Client: How does a nanobody grip a surface where greasy side chains lie among polar and charged groups that must give up water to be buried? That is the problem on this DUF4286 domain-containing protein.

Target sequence: MILYNITMNVDLRIEREFLRWMKDVHVPDVMNTGLPINNNVLKLLTEIDNGGATYTFQYWFQTMEDFLTYQSRYQSALQQQVADRYTNRYTSFRTLLEEV

Starting nanobody: QVQLVESGGGMVQPGGSLRLSCAASGFPLSEYFMSWVRRAPGKGPEWVSTIYGEEGKTYYADSVKGRFTISRDNAKNTLYLQMNSLKPEDTALYYCARMPDVDYSGNGKTYWGQGTQVTVSS

Computed backbone of the complex, before any changes:
Amino acid sequence: MILYNITMNVDLRIEREFLRWMKDVHVPDVMNTGLPINNNVLKLLTEIDNGGATYTFQYWFQTMEDFLTYQSRYQSALQQQVADRYTNRYTSFRTLLEEV
Amino acid sequence: QVQLVESGGGMVQPGGSLRLSCAASGFPLSEYFMSWVRRAPGKGPEWVSTIYGEEGKTYYADSVKGRFTISRDNAKNTLYLQMNSLKPEDTALYYCARMPDVDYSGNGKTYWGQGTQVTVSS
């Protein structure tokens, strides 16, 4: 299994609205592509000097091919959906992991 | 500055072969997921093949498995796609892409070349 993990540090002033929109709109839009088989939304409890709230949005794919299809077809538009709404209110980075 | 330049497209009969090239500059292509993605007329992007990692692991869409081979020459910083047993359905604009950076400093951006046209017809 492949885990696509997006870690986001968000401005505290928008934290509740951000989390609600991510869970109600963005995460469902990602899942509705039909390529991820599951997702998790997790909050970082051990913050490291970053001044915001940190969340990880995890999407599980059965195969690397499914992830590469998602990345090529959908990822840019879905990333832009977040960027358009929260301009300058978050930072993010991505990790790609394989279950061993 | 990241630049990707595709070449090697053309017209070919069904059953024929072509080899696409992608010259990369501004980054070492061996450090990134490098993909071929195609766009047929009136269709969205379709992932074709990816090579990544120091060992050069390769992945293929089901529609091209056994017919296409992705490879790279790290010394020339060039990505290749060998296309054999071509079908009319393979007709598309083929793009070389550097997929989003998956390290901690990445911004999630895909970098695309201009594309090279492949036309498979009698």

Consultant: The structures and binding effects here are all computed, with no experimental measurements behind them. Numbering runs sequentially along each chain, not by an antibody scheme. At the start, binder Phe33, Trp47, Thr50 and Tyr59 gather around Leu68 on a target helix, while the CDR3 loop touches both helix and strand residues.

Client: Is Asp103→Tyr in CDR3 likely to hurt the interaction?

Consultant: No, predicted binding stays about the same. Aspartate only grazes target Phe93 and Arg94, whereas tyrosine makes a backbone-to-backbone hydrogen bond with Arg94. That brings no clear benefit, so the starting design remains the current lead.

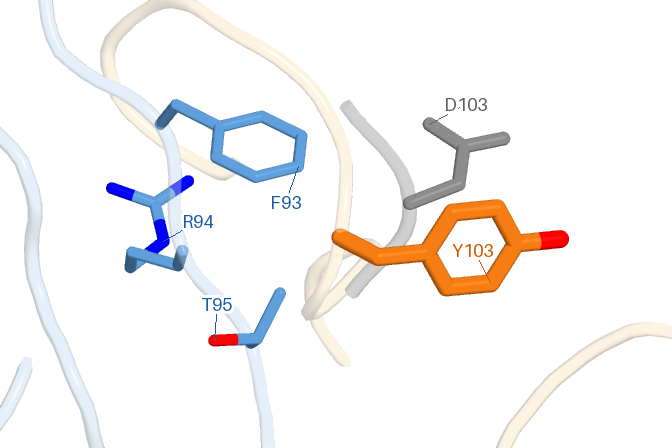
Asp103→Tyr near target Phe93, Arg94 and Thr95, with the old side chain gray, the new one orange and target residues blue. Throughout, dashed lines are the polar contacts of just the one model drawn; a bond that most other predictions lack is treated as absent in the text.

Client: Do Thr50→Ile in CDR2 and Tyr104→Phe in CDR3 improve complementarity?

Consultant: No, predicted binding worsens greatly. In the current lead, binder Thr50 rests on target Leu68, and binder Tyr104 on target Phe93. Both mutations remove a hydroxyl, but the variant cannot be placed reliably on the target, so its contacts offer no explanation.

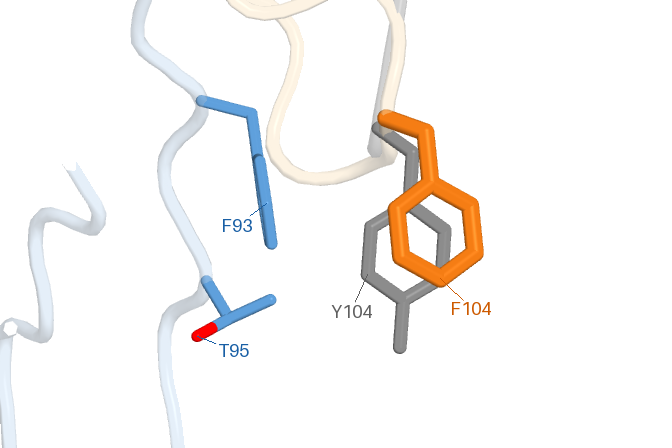
Tyr104→Phe beside target Phe93 and Thr95.

Client: Comment on whether Asp103→Gly with Tyr104→Arg favours binding.

Consultant: The pair favours predicted binding and becomes the current lead. Gly103 bonds backbone to backbone with target Arg94, while Arg104 keeps only light contact where tyrosine lay against target Phe93. The backbone of binder Gly108 also gains a hydrogen bond to target Gln75. Tyr103 makes the same Arg94 bond without benefit, so glycine's flexibility or the more positive charge may matter, though neither mutation can be credited alone.

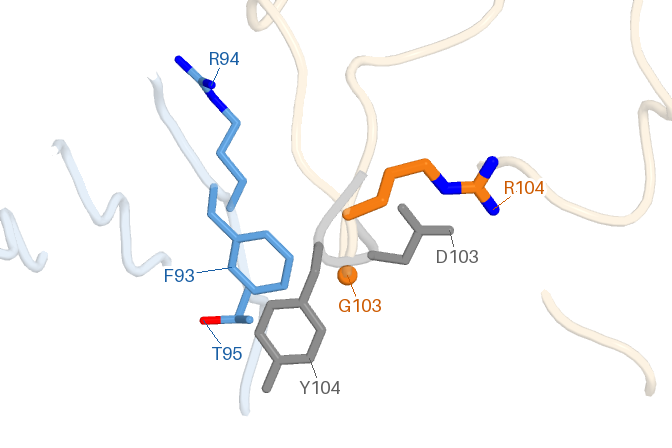
Asp103→Gly and Tyr104→Arg alongside target Phe93, Arg94 and Thr95.

Client: Would Val102→Phe in CDR3 count as affinity-maturing?

Consultant: Yes, predicted affinity rises, making this the current lead. Valine touches target Thr95 and Leu96; phenylalanine keeps both and reaches Tyr4, Phe67 and Arg94. The larger hydrophobic side chain probably fills the space between strands and helix better. Binder Ser105 also gains a hydrogen bond to the backbone of target Ser92.

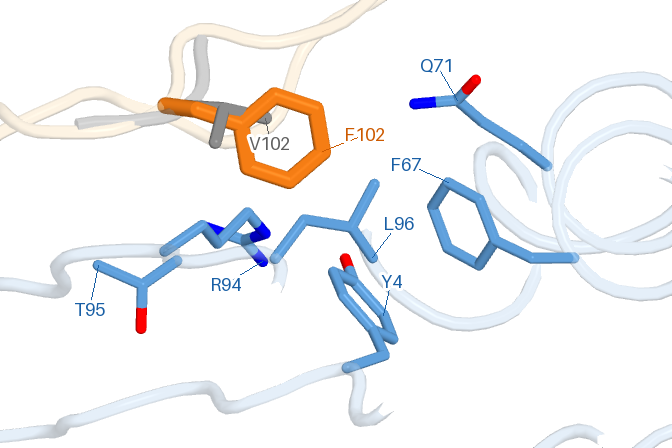
Val102→Phe among target Tyr4, Phe67, Arg94, Thr95 and Leu96.

Client: Are Met99→Trp and Arg104→Gly, both in CDR3, likely to hurt?

Consultant: Yes, the modelled interaction is weaker. Tryptophan extends methionine's contact with target Gln71 to Phe67 and Leu68, and position 104 stays peripheral. Binder Pro100 loses target Gln71, and hydrogen bonds to target Gln75 and Ser76 rearrange. The bulky ring may displace its neighbours, or glycine may loosen the loop.

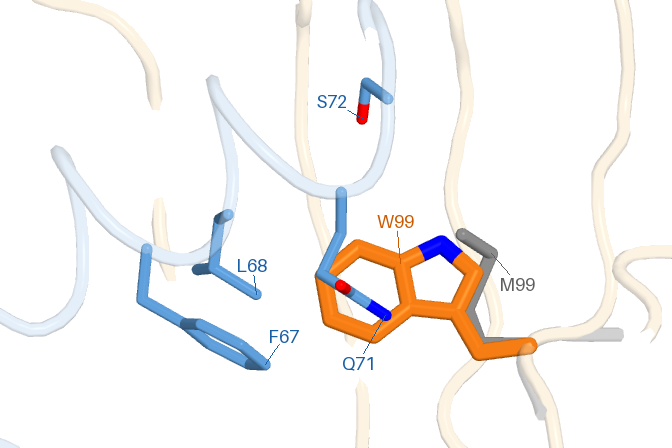
Met99→Trp near target Phe67, Leu68, Gln71 and Ser72.

Client: Does Asp101→Trp in CDR3 improve the fit?

Consultant: No, computed binding is far worse. Aspartate merely brushes target Arg94, and tryptophan finds no stable partner. Further along the loop, binder Ser105 and Gly106 lose their hydrogen bonds to target Ser92. This suggests that Asp101 supports the loop's shape despite contributing little direct contact.

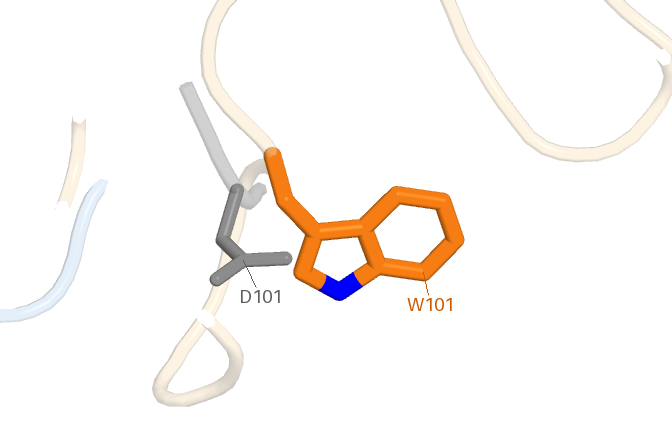
Asp101→Trp, with no target residue close enough to draw.

Client: Does Pro100→Thr with Arg104→Glu favour or disfavour binding?

Consultant: This CDR3 pair disfavours predicted binding. Threonine trades proline's packing against target Gln71 for a hydrogen bond to Gln75. Glutamate, like arginine, only skims the target strand. Losing proline's rigidity or reversing the charge near target Arg94 could each be responsible.

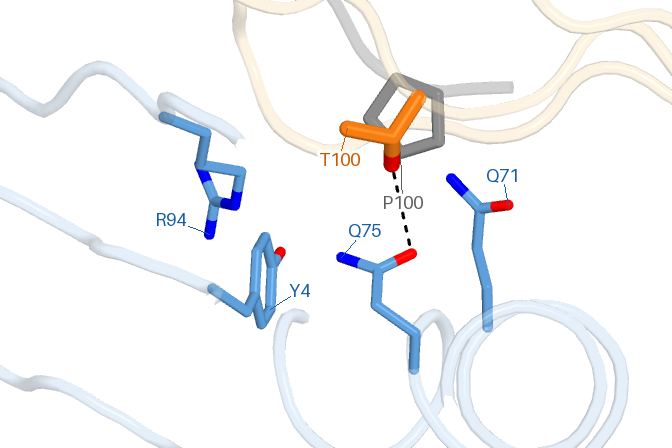
Pro100→Thr near target Tyr4, Gln71, Gln75 and Arg94.

Client: Would Gly103→Ala with Gly106→Ala in CDR3 mature affinity?

Consultant: No, predicted affinity erodes sharply. The glycines bond to the backbones of target Arg94 and Ser92, respectively, and the alanines lose those bonds. Binder Ser105 and Gly108 lose their hydrogen bonds too. Glycine allows backbone angles and close approaches that alanine resists, which one or both positions probably need.

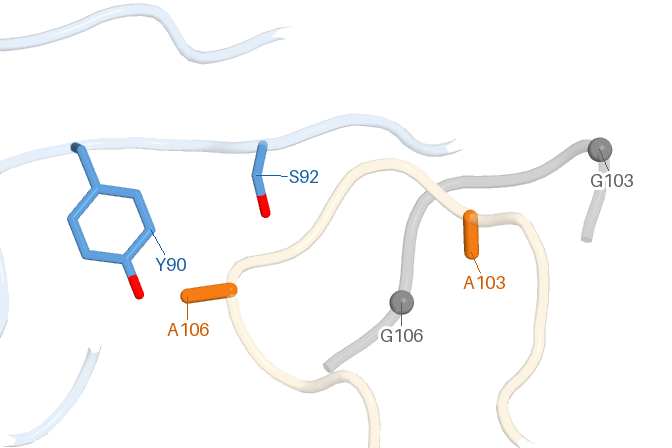
Gly106→Ala and Gly103→Ala with target Tyr90 and Ser92, the old binder overlaid on the new pose.

Client: Should I expect Tyr59→Met in CDR2 with Thr110→Leu in CDR3 to hurt?

Consultant: Yes, binding is expected to weaken. Methionine keeps tyrosine's contact with target Met64 but loses Leu68, as does binder Phe33. Leucine replaces a hydrogen bond to target Ser76 with packing against Gln71 and Gln75. Binder Asp62 also approaches target Glu65, so like-charge repulsion may add to the cost.

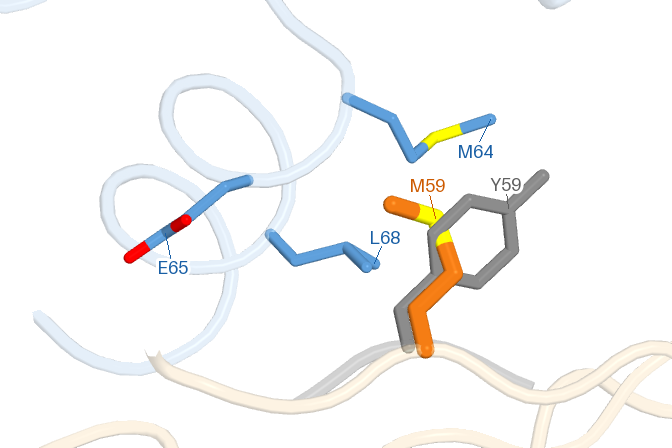
Tyr59→Met beside target Met64, Glu65 and Leu68.

Client: Do Met99→Trp and Phe102→Tyr improve complementarity?

Consultant: No, modelled binding is much worse. Tryptophan touches target Ser72 as well as Gln71, while binder Pro100 loses its packing. Tyr102 hydrogen-bonds to target Gln71 but gives up Thr95 and Leu96. Its hydroxyl may draw the ring off the strand, although Trp99 also appears in another weaker variant and may share the blame.

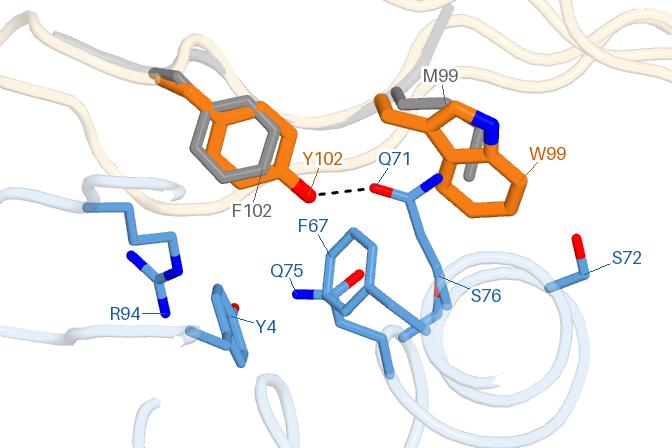
Phe102→Tyr and Met99→Trp among target Tyr4, Phe67, Gln71, Ser72 and Arg94.

Client: Comment on how Tyr59→Phe with Thr110→Arg affects binding.

Consultant: The pair strongly disfavours predicted binding. Phenylalanine retains target Met64 and Leu68. Arginine keeps the hydrogen bond to target Ser76 and adds bonds to the backbone of Gln71 and Ser72. These contacts do not explain the drop; the cost of stripping water from arginine is one possibility.

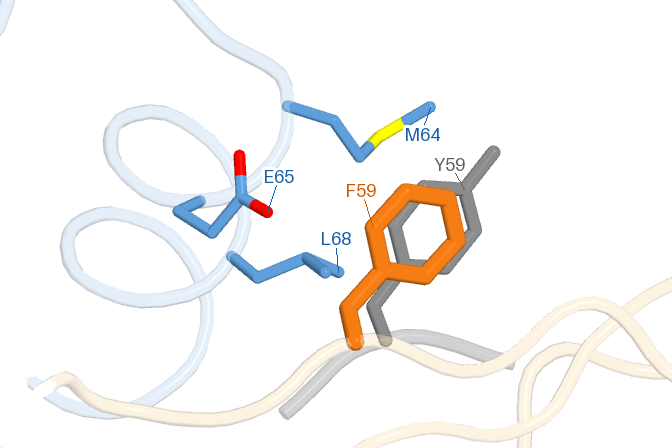
Tyr59→Phe next to target Met64, Glu65 and Leu68.

Client: Would Met99→Glu with Ser105→Pro in CDR3 be affinity-maturing?

Consultant: No, predicted affinity stays roughly flat. Glutamate largely gives up methionine's packing against target Gln71. Proline exchanges serine's hydrogen bond to target Ser92 for contact with Phe93, while binder Phe33, Pro100 and Thr110 lose contacts. The new nonpolar packing may offset those losses.

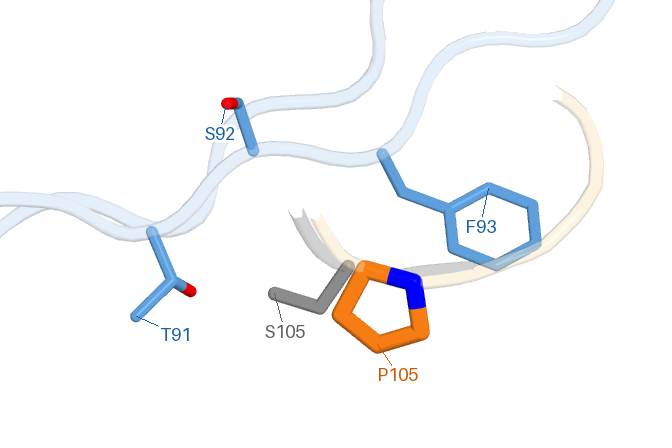
Ser105→Pro by target Thr91, Ser92 and Phe93.

Client: Is Phe102→Leu likely to hurt?

Consultant: No, the computed interaction is about the same, and Phe102 stays. Leucine holds target Arg94, Thr95 and Leu96 without reaching Tyr4 or Phe67, and binder Ser105 loses its hydrogen bond. A hydrophobic side chain larger than valine seems sufficient here, aromatic or not.

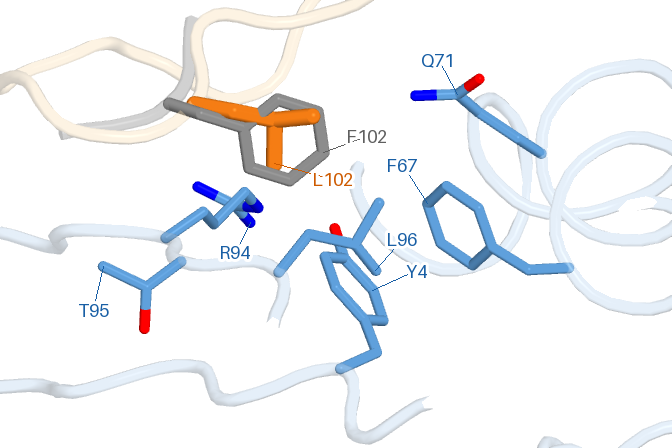
Phe102→Leu among target Tyr4, Phe67, Arg94, Thr95 and Leu96.

Client: Do Phe33→Ile in CDR1 and Asp101→Gly improve the fit?

Consultant: No, predicted binding worsens. Phenylalanine sits against target Leu68 and Leu96, which isoleucine only grazes. Gly101, like aspartate, hardly meets the target, yet binder Ser105 and Gly106 lose their bonds to target Ser92. That echoes Asp101→Trp and again suggests a shaping role for aspartate, though losing the ring may also count.

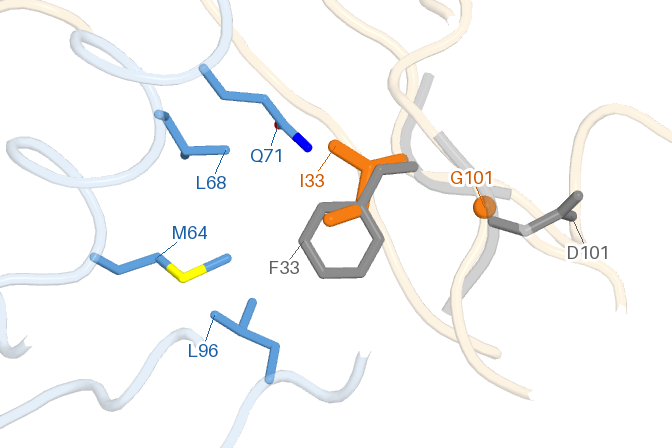
Phe33→Ile and Asp101→Gly with target Met64, Leu68, Gln71 and Leu96.

Client: Does Pro100→Ser alone favour or disfavour binding?

Consultant: It disfavours modelled binding. Serine retains little of proline's contact with target Gln71, and binder Thr110 loses its hydrogen bond to target Ser76. Proline's ring probably provides both a compact packing surface and a restraint on the loop.

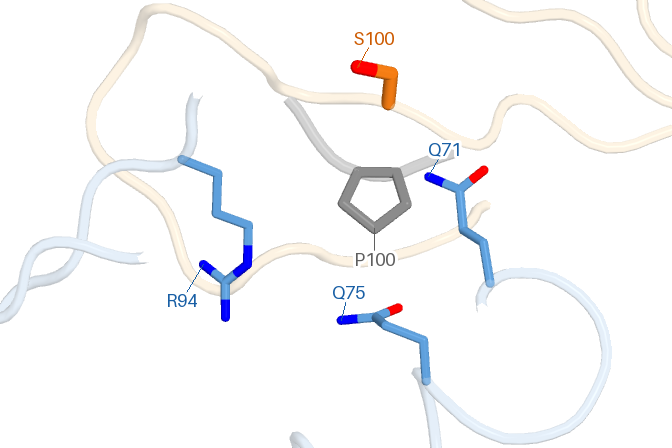
Pro100→Ser near target Gln71, Gln75 and Arg94.

Client: Would Tyr59→His be considered affinity-maturing?

Consultant: No, expected affinity is essentially level, so Tyr59 stays. Histidine preserves packing against target Met64 and Leu68 and adds a hydrogen bond to Glu65. Binder Thr110 gains one to target Gln75. Such bonds may do little more than replace those made with water.

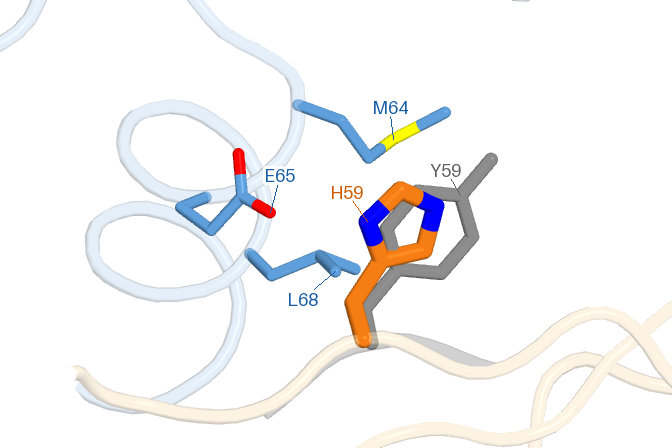
Tyr59→His beside target Met64, Glu65 and Leu68.

Client: Are Met99→Leu and Ser105→Trp likely to hurt the interaction?

Consultant: No, they are predicted to help, and this variant becomes the current lead. Leucine keeps methionine's contact with target Gln71. Tryptophan replaces serine's hydrogen bond with broad packing across target Asn9, Ile48, Thr91, Ser92 and Phe93. Binder Gly106 gains a bond to target Thr91, though some helix contacts slip, including that of binder Phe102 with target Phe67. Covering the strand surface plausibly drives the gain, but neither mutation is tested alone.

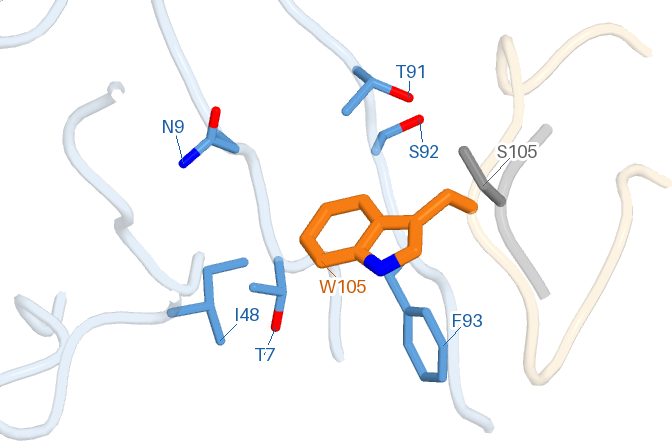
Ser105→Trp near target Asn9, Ile48, Thr91, Ser92 and Phe93.

Client: Do Pro100→Tyr and Gly108→Asp in CDR3 improve complementarity?

Consultant: No, predicted binding worsens. Proline now touches the target only lightly, while tyrosine packs widely and hydrogen-bonds to target Tyr4 and Gln71. However, Asp108 loses glycine's backbone bond to target Gln75, and binder Gly106, Asn107 and Thr110 lose bonds to target Ser92, Gln79 and Gln75, respectively. Either larger side chain could be distorting the loop.

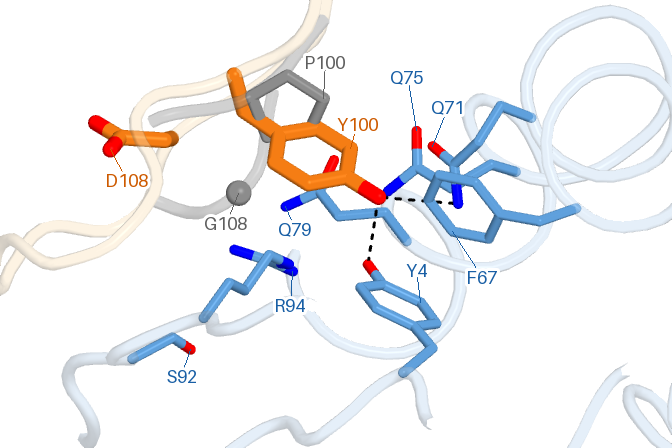
Pro100→Tyr and Gly108→Asp among target Tyr4, Gln71, Gln75, Gln79 and Arg94.

Client: Which variant ranks best overall?

Consultant: The one carrying Met99→Leu, Val102→Phe, Asp103→Gly, Tyr104→Arg and Ser105→Trp. Its predicted binding is far better than the start's, and its interface is modelled with confidence.

Its sequence: QVQLVESGGGMVQPGGSLRLSCAASGFPLSEYFMSWVRRAPGKGPEWVSTIYGEEGKTYYADSVKGRFTISRDNAKNTLYLQMNSLKPEDTALYYCARLPDFGRWGNGKTYWGQGTQVTVSS

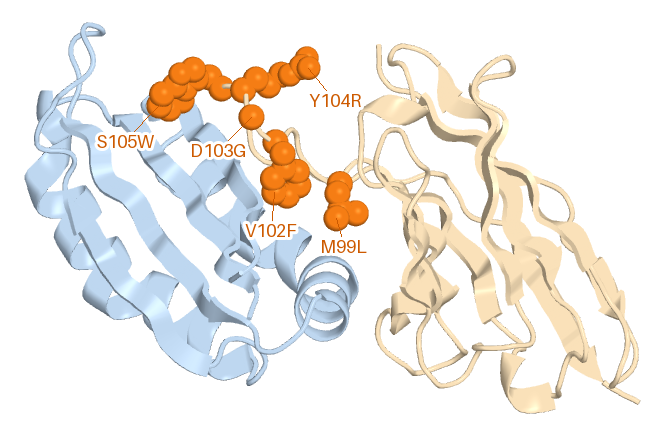
The whole final complex, with the target pale blue, the binder pale orange and side chains that differ from the start as orange spheres.

Client: What does this target want from a binder?

Consultant: The predictions favour hydrophobic packing on either side of a closely bonded CDR3 backbone. Binder position 102 suits phenylalanine or leucine against target Arg94, Thr95 and Leu96. Tryptophan at 105, paired with leucine at 99, covers the patch around target Ile48 and Phe93. Glycines at 103, 106 and 108 make backbone bonds to target Arg94, Ser92 and Gln75, with binder Pro100 and Asp101 apparently holding the loop in shape.

On the helical side, they favour keeping binder Phe33, Trp47, Thr50 and a tyrosine or histidine at 59 around target Met64 and Leu68, with a small polar threonine at 110.

They argue against replacing binder Pro100, Asp101 or those glycines and, less certainly because the mutations come in pairs, against tryptophan at 99, tyrosine at 102 and long side chains at 110. Above all, they favour preserving the backbone bonds between binder Gly106 and target Ser92: every variant seen to lose any of them has weaker predicted binding, even when it adds contacts elsewhere.